# Substitutions in a minibinder against a (2Fe-2S)-binding protein

The target was a (2Fe-2S)-binding protein from Alphaproteobacteria, possibly a single domain of it.

Target sequence: MSHTVVVQPSGISFEADSGETVMAAARRAGIKWPTVCGGHGECAVCFVELVDDDGLQPLTNPEKTVLGRSTNRPRHGGVLRMACQLRVDHDLEVWRIGIRPPKV

Starting binder sequence: PEDWDELIEIILEDVDDPEEALQMFRGAVDYAKRRREFREEARRLGRVIRRKMGRKMSGEQRKELERLMKELQ

Predicted complex (target, then binder):
Amino acid sequence: MSHTVVVQPSGISFEADSGETVMAAARRAGIKWPTVCGGHGECAVCFVELVDDDGLQPLTNPEKTVLGRSTNRPRHGGVLRMACQLRVDHDLEVWRIGIRPPKV
Amino acid sequence: PEDWDELIEIILEDVDDPEEALQMFRGAVDYAKRRREFREEARRLGRVIRRKMGRKMSGEQRKELERLMKELQ
């Protein structure tokens, strides 16, 4: 079973298998996702914001640690998650600048 | 060179708001403080942000940029 992740404000979308992280699904679709830790849950560079946070999986332990010490704040009134940690189990809309379509 | 080079390209090509650049830089500095082998890459990222966006930054944003740069020393 797959779900759609839409990235705003760009409007780029991609499919994620149930249980796949946002970052893993983006990479499988050929999308470069900003990170400096390679998606290992050690940095907050990959963050996304979700305005509709109903039904989200709980924060992972890496998210509790890394986001807990971050001074970044949501800009759209939502919640911050790490794309390398957030597992997709329903259609998601996430806010993140710097996401580009895959090259042809 | 990989992830850091890609982040620099994103900053140069897609990021015009200094606050969004600083959000990413804070995360990168936090990581480089814990992984000292990446301090030079983090410094390079900070120099790119300064060069591209320094004129557009508020006084508070400039202070934040320079504080983060000092943490890498």
């Amino acid at each position: 079973m797959s779900h759609t992740v839409v990235v705003q404000p760009s409007g780029i979308s991609f499919e994620a298998d149930s249980g796949e992280t946002v970052m893993a699904a983006a990479r499988r679709a050929g999308i470069k996702w900003p990170t400096v830790c390679g998606g290992h849950g050690e940095c907050a560079v990959c963050f996304v914001e979700l305005v509709d946070d109903d039904g989200l999986q709980p924060l992972t332990n890496p998210e509790k640690t890394v986001l807990g010490r971050s001074t970044n704040r949501p800009r759209h009134g939502g919640v911050l998650r790490m794309a390398c940690q957030l597992r997709v189990d329903h259609d998601l809309e996430v806010w993140r600048i710097g996401i580009r379509p895959p090259k042809v | 060179p990989e992830d850091w080079d890609e982040l620099i390209e994103i900053i140069l090509e897609d990021v015009d708001d200094p606050e969004e650049a600083l959000q990413m830089f804070r995360g990168a500095v936090d990581y480089a403080k814990r992984r000292r082998e990446f301090r030079e890459e983090a410094r390079r990222l900070g120099r790119v942000i300064r060069r591209k966006m320094g004129r557009k930054m508020s006084g508070e944003q400039r202070k934040e940029l320079e504080r983060l740069m000092k943490e890498l020393q």

Every structure and effect described here was computed rather than measured, with each outcome drawn from a comparison of predicted interfaces.

## Step 1: E20R/R26Y

E20R/R26Y, in the binder's second helix, was expected to hurt binding. E20 had formed a salt bridge with target R75, so arginine put like charges side by side. Y26 gave up a hydrogen bond to target N72 for one to the backbone of R69, and lay against S70 and T71. Charge repulsion was a plausible cause, although the two substitutions were not separated. The starting sequence remained the working design.

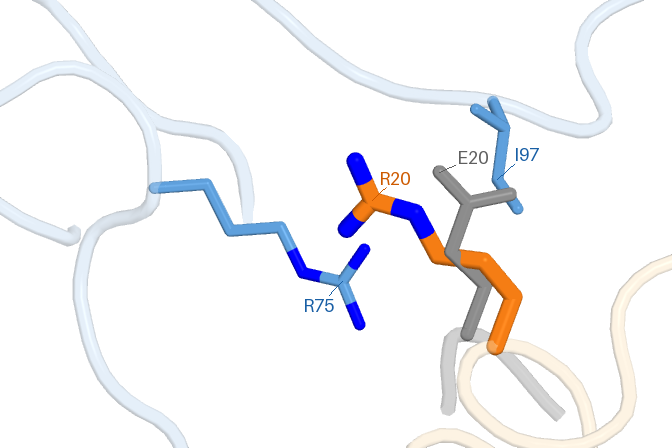
E20R beside target R75 and I97, with the old side chain in gray, the new one in orange and target residues in blue. In every panel, a dashed line is a polar contact in that particular model; the discussion ignores those that don't recur across predictions.

## Step 2: E20I/Y31E

The pair E20I/Y31E was expected to hurt greatly and was discarded. No reliable binding arrangement was predicted. Isoleucine could not replace the salt bridge from E20 to target R75. Further along the second helix, Y31 had rested against target V36, C37, E42 and C43, where glutamate would remove an aromatic surface and bring acid close to acid. Either change could have been responsible.

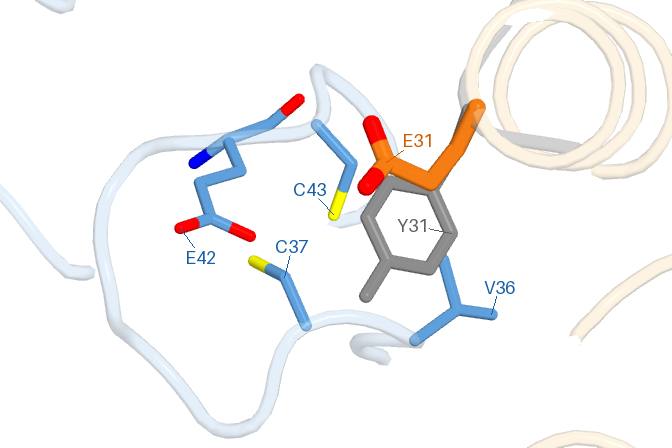
Y31E with target V36, C37, E42 and C43.

## Step 3: A28K

On its own, A28K was expected to hurt severely. A28, in the second helix, had only grazed target V36 and V45, and with lysine the model could not place the binder reliably. A long, charged side chain probably had neither room nor a partner beside these valines. Alanine was retained.

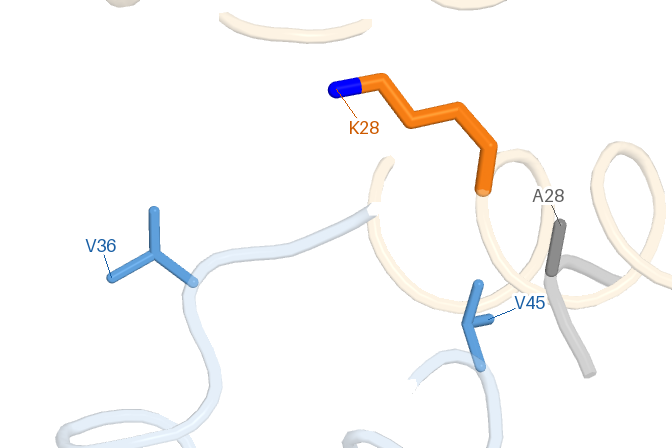
A28K next to target V36 and V45.

## Step 4: L7F

L7F, in the first helix, was expected to hurt. Leucine had packed against target V45, and phenylalanine reached P34 and V36 as well. The wider contact did not explain the result, though a rigid ring may have fitted this nonpolar patch less comfortably. Leucine stayed.

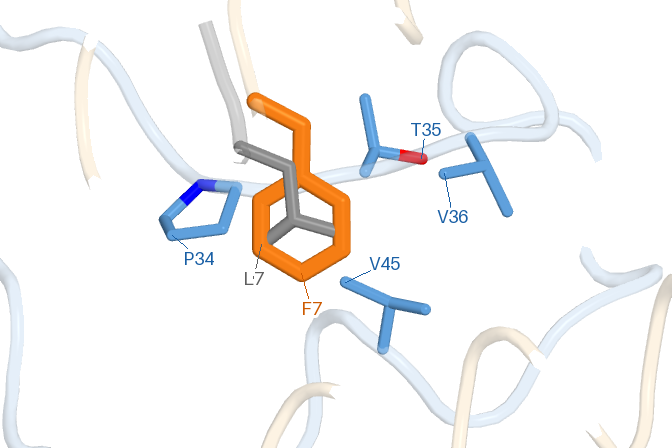
L7F among target P34, T35, V36 and V45.

## Step 5: R34A

Shortening the side chain with R34A was expected to hurt, and it was not kept. Binder R34, late in the second helix, had lain against target R69 despite their like charges. Alanine made no lasting contact, and the salt bridge from binder D30 to R69 also vanished, although binder Y31 gained a hydrogen bond to target E42. The lost contacts with R69 apparently outweighed any relief from repulsion.

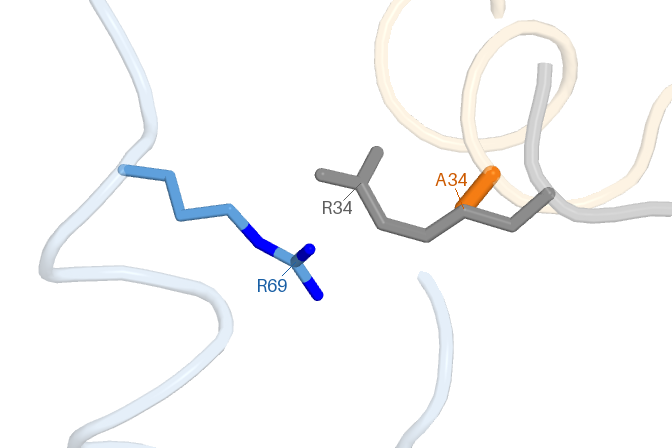
R34A near target R69.

## Step 6: D3N/A28R

D3N/A28R was expected to hurt badly and was rejected. The prediction gave no trustworthy complex. D3, early in the first helix, had touched target T35 and V36 and hydrogen-bonded to the backbone of G38. Arginine at binder position 28 resembled the lysine of step 3, making it the likelier cause, but the effect of D3N alone was unknown.

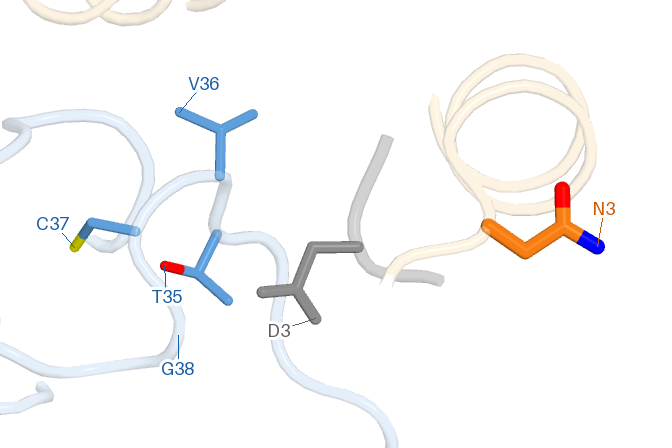
D3N, laid onto the earlier design's pose, with target T35, V36, C37 and G38.

## Step 7: E13V/Y31N

Together, E13V/Y31N were expected to hurt. Valine in the first helix still touched target R100 but could not keep the salt bridge made by E13. N31 reached target V36 and C43 but lost C37 and E42, and binder D3 lost its hydrogen bond to target G38. Either the missing charge or the missing ring could have mattered, and the working design was unchanged.

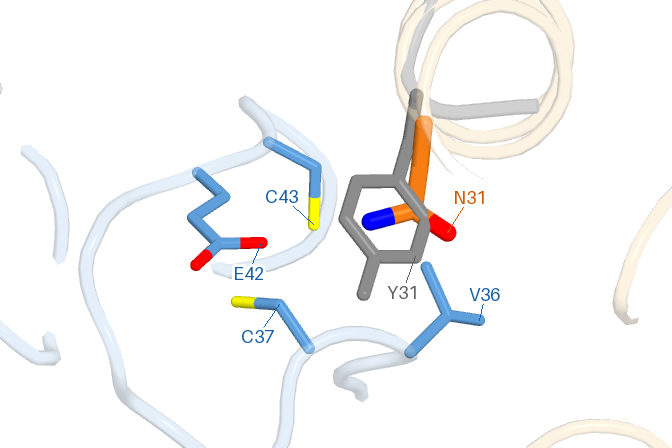
Y31N with target V36, C37, E42 and C43.

## Step 8: L7H/D30S

L7H/D30S was expected to hurt heavily and was set aside. The binder's position became uncertain. Histidine introduced a polar ring where L7 had met the nonpolar target V45, while serine removed the charge that had paired D30 with target R69. Both helices were altered, so neither substitution could be singled out.

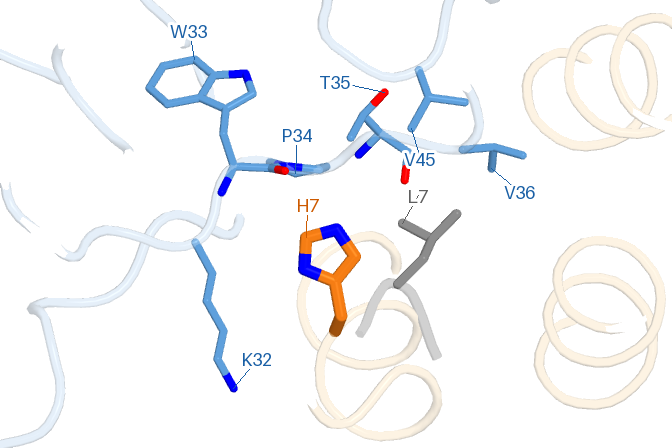
L7H near target K32, W33, P34, T35, V36 and V45.

## Step 9: I10F/Q23M

I10F/Q23M was expected to help greatly, and it became the working design. In the first helix, F10 kept the isoleucine's contacts with target P34 and G98 and extended to I99. In the second, M23 kept the glutamine's packing against target F47 and N72, along with its backbone hydrogen bond to N72, and also reached R75. Binder L7 now met target V36, and binder E20 met F47.

An aromatic ring can cover a surface of proline and glycine, while flexible methionine can mould itself against a phenylalanine. Better nonpolar packing was therefore a reasonable explanation, but the credit belonged to the pair.

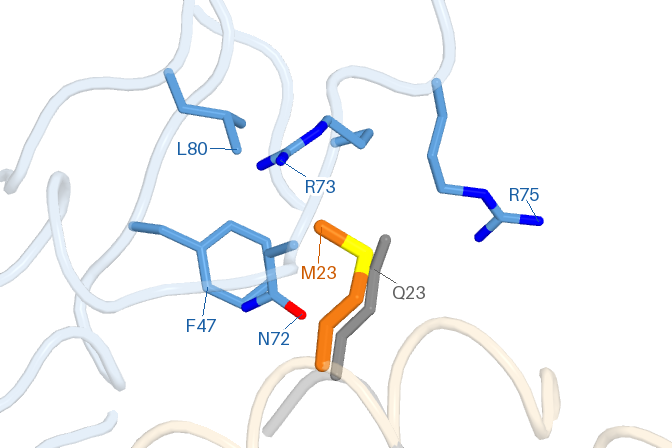
Q23M among target F47, N72, R73, R75 and L80.

## Step 10: F10I/M23E

Changing the same positions with F10I/M23E was expected to hurt substantially. Restoring isoleucine lost the contact with target I99. E23 formed a salt bridge with target R75 but no longer packed against F47, and binder E20 lost F47 too. The new charge pair did not seem to compensate for the lost nonpolar contact, so F10 and M23 stayed.

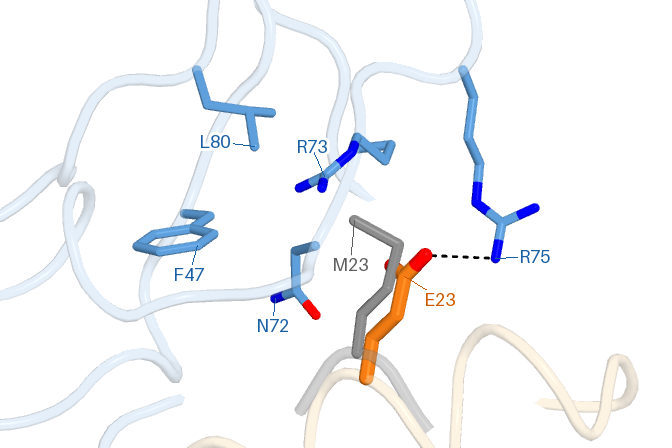
M23E with target F47, N72, R73, R75 and L80.

## Step 11: D14N

The conservative substitution D14N was expected to help and was carried forward. Both side chains, in the first helix, lay against target G98 and R100, but asparagine replaced the salt bridge to R100 with a hydrogen bond. Binder M23 also reached target L80. The contacts did not clearly explain the gain, although a neutral amide may have been easier to bury partially than a charged carboxylate.

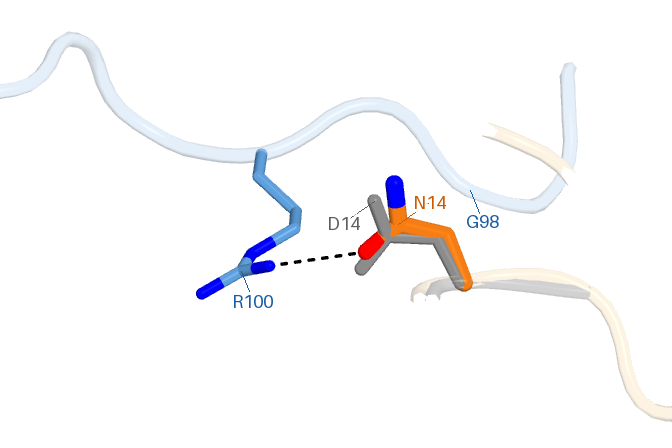
D14N beside target G98 and R100.

## Step 12: Y31F/E64D

Y31F/E64D was expected to make little difference and was not adopted. F31 preserved the tyrosine's contacts with target V36, C37, E42 and C43, suggesting that the ring mattered more than its hydroxyl. E64, in the binder's fourth helix, had only brushed target T71, and the shorter aspartate made no persistent contact.

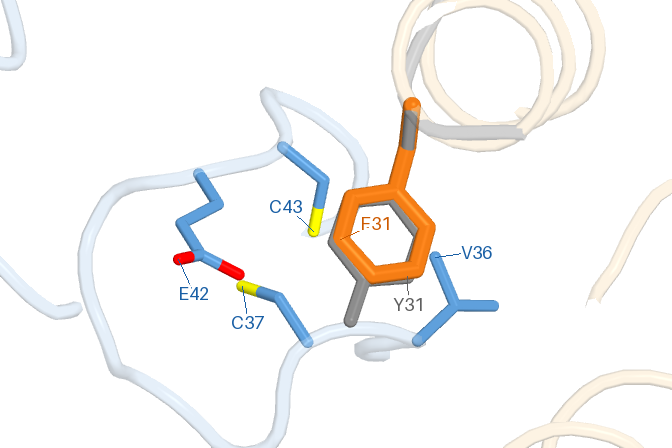
Y31F against target V36, C37, E42 and C43.

## Step 13: F10A

Removing the ring with F10A was expected to hurt. Alanine lost the packing against target P34 and I99 and only skimmed G98 and R100. Binder L7 also lost target P34 and V36, and binder N14 lost G98. New salt bridges from binder E6 to target K32 and R100 did not make up the difference. F10 appeared to support its neighbours' packing as well as its own, and it was retained.

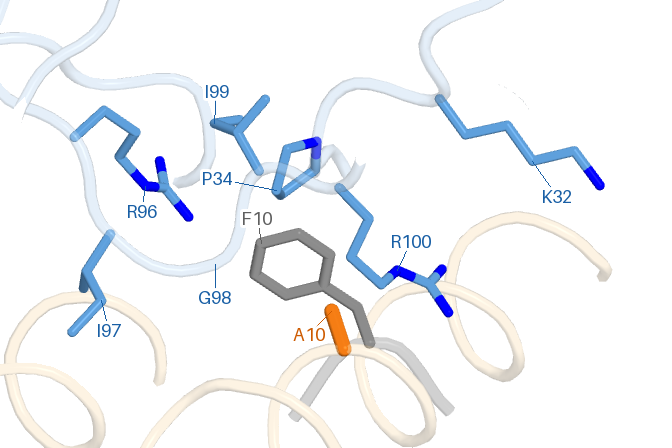
F10A near target K32, P34 and the stretch from R96 to R100.

## Step 14: N14T/R34A

Combining N14T/R34A was expected to hurt greatly, so the working design stood. Threonine stayed against target G98 and R100 but lacked the hydrogen bond to R100. As in step 5, A34 left target R69, and binder D30 lost its salt bridge there. The larger penalty suggested an added cost from threonine, although the binder had changed since R34A was tried alone.

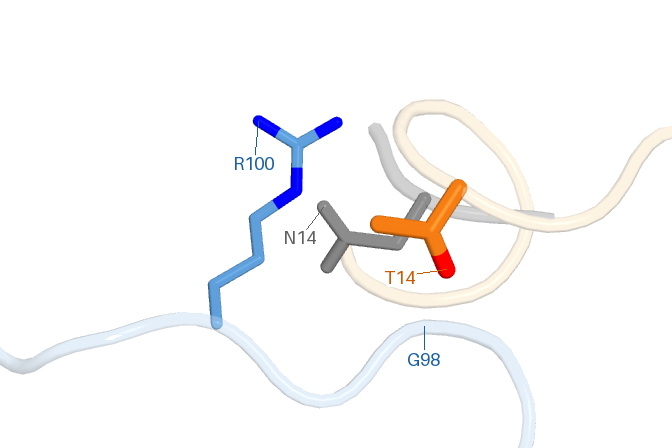
N14T beside target G98 and R100.

## Step 15: D3P/G27L

D3P/G27L was expected to help, and both substitutions entered the working design. G27, in the second helix, had scarcely reached target C43, A44 and V45, whereas leucine packed against A44, V45 and F47. P3 kept contact with target V36 but gave up T35 and the hydrogen bond to G38.

Leucine probably filled empty nonpolar space, and it favors a helix more than glycine does. Proline is often tolerated in a helix's first turn. Their separate contributions were not established.

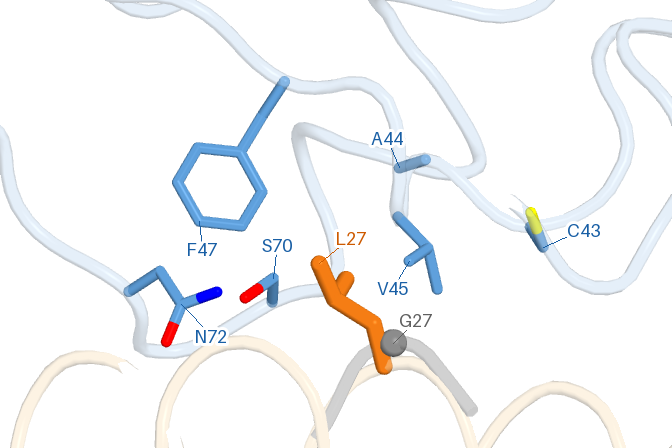
G27L among target C43, A44, V45, F47, S70 and N72.

## Step 16: L7A/Y31E

With L7A/Y31E, the change was expected to hurt severely, and it was dropped. Leucine had covered target P34, V36 and V45, but alanine only grazed T35 and V36. E31 kept C43 from the tyrosine's patch and formed a salt bridge with target R69. The binder shifted, gaining salt bridges to target R27 and K32 while losing that from binder D17 to target R75. Removing both residues that packed around V36 from opposite helices probably loosened the fit.

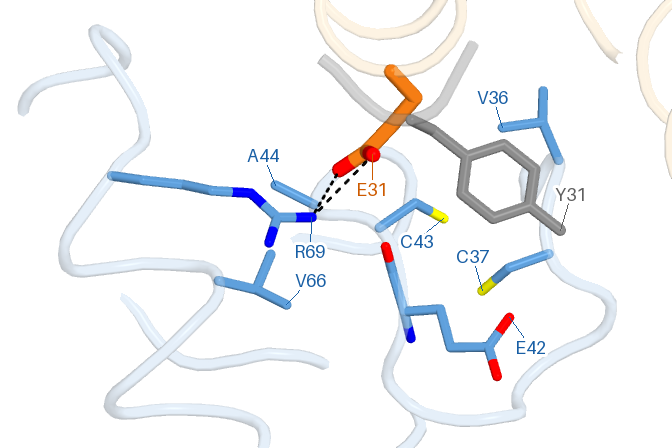
Y31E with target V36, C37, E42, C43, A44, V66 and R69.

## Step 17: Y31F/R34Q

Y31F/R34Q was expected neither to help nor to hurt appreciably, and it was not kept. Phenylalanine again preserved the tyrosine's contacts. Q34 still lay against target R69 without the like charge, but lost the hydrogen bond that R34 now made to the backbone of target E42. Set beside the alanine variants, this suggested that reaching R69 mattered more than carrying a charge.

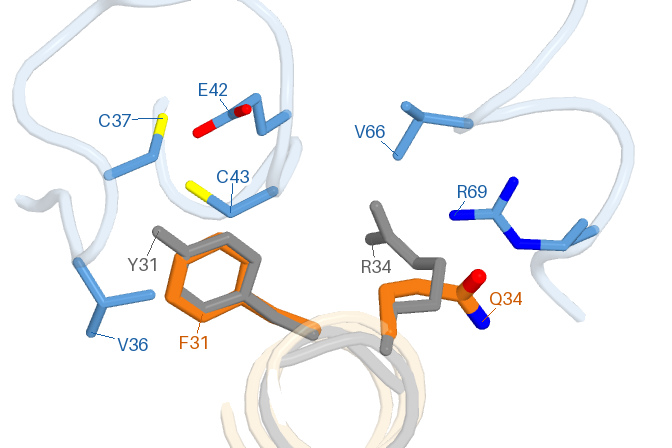
Y31F/R34Q with target V36, C37, E42, C43, V66 and R69.

## Step 18: M23Y/M24Y

M23Y/M24Y, in the second helix, was expected to hurt greatly and was rejected. Both tyrosines kept the methionines' contacts, including target F47. Y23 added a hydrogen bond to the backbone of target R73, and Y24 added one to R96. However, binder L7 lost target P34, F10 lost I99 and E19 lost R75. The adjacent rigid rings may have displaced packing elsewhere, though the contacts did not fully explain so large a penalty.

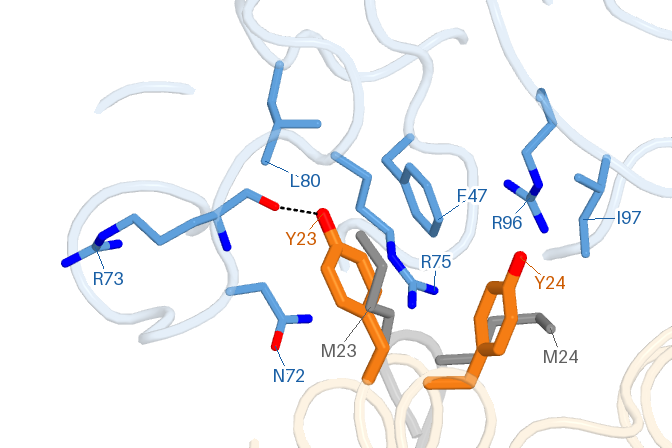
M23Y/M24Y among target F47, N72, R73, R75, L80, R96 and I97.

## The final design

The best design carried D3P/I10F/D14N/Q23M/G27L. Its interface was predicted with confidence, and its computed binding was far better than that of the starting design.

Final binder sequence: PEPWDELIEFILENVDDPEEALMMFRLAVDYAKRRREFREEARRLGRVIRRKMGRKMSGEQRKELERLMKELQ

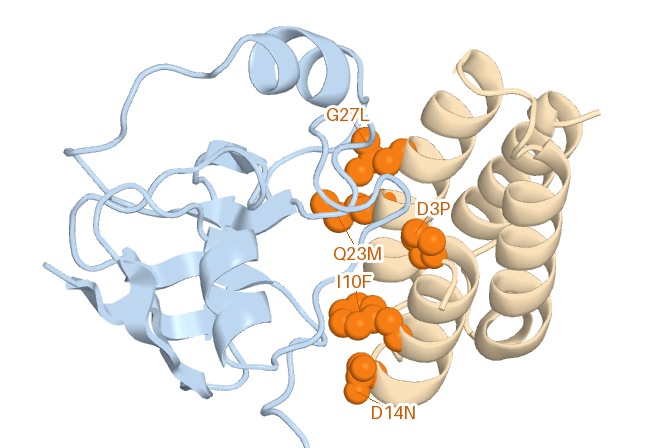
The whole final complex, with the target in pale blue, the binder in pale orange and side chains that differ from the start as orange spheres.

## What the target wants from a binder

The predictions favored a nonpolar centre supplied by the first two helices. Binder position 7 suited leucine against target P34, V36 and V45, and position 10 suited phenylalanine against P34, G98 and I99. Position 31 favored an aromatic ring, tyrosine or phenylalanine, over target V36, C37, E42 and C43. Binder M23, M24 and L27 gathered around target F47, although each was varied only alongside another substitution.

Around that centre, the favored design paired binder D17 and E20 with target R75, and binder D30 with R69. Position 14 favored a neutral amide beside target R100, and position 34 favored arginine or glutamine, long enough to reach R69.

The predictions argued against a long, charged residue at binder position 28, phenylalanine at 7, and alanine at 10 or 34. Paired substitutions also cautioned against small polar or acidic residues at 31, losing the acid at 20, and tyrosines at both 23 and 24. Extra salt bridges and hydrogen bonds did not rescue designs that had lost nonpolar packing.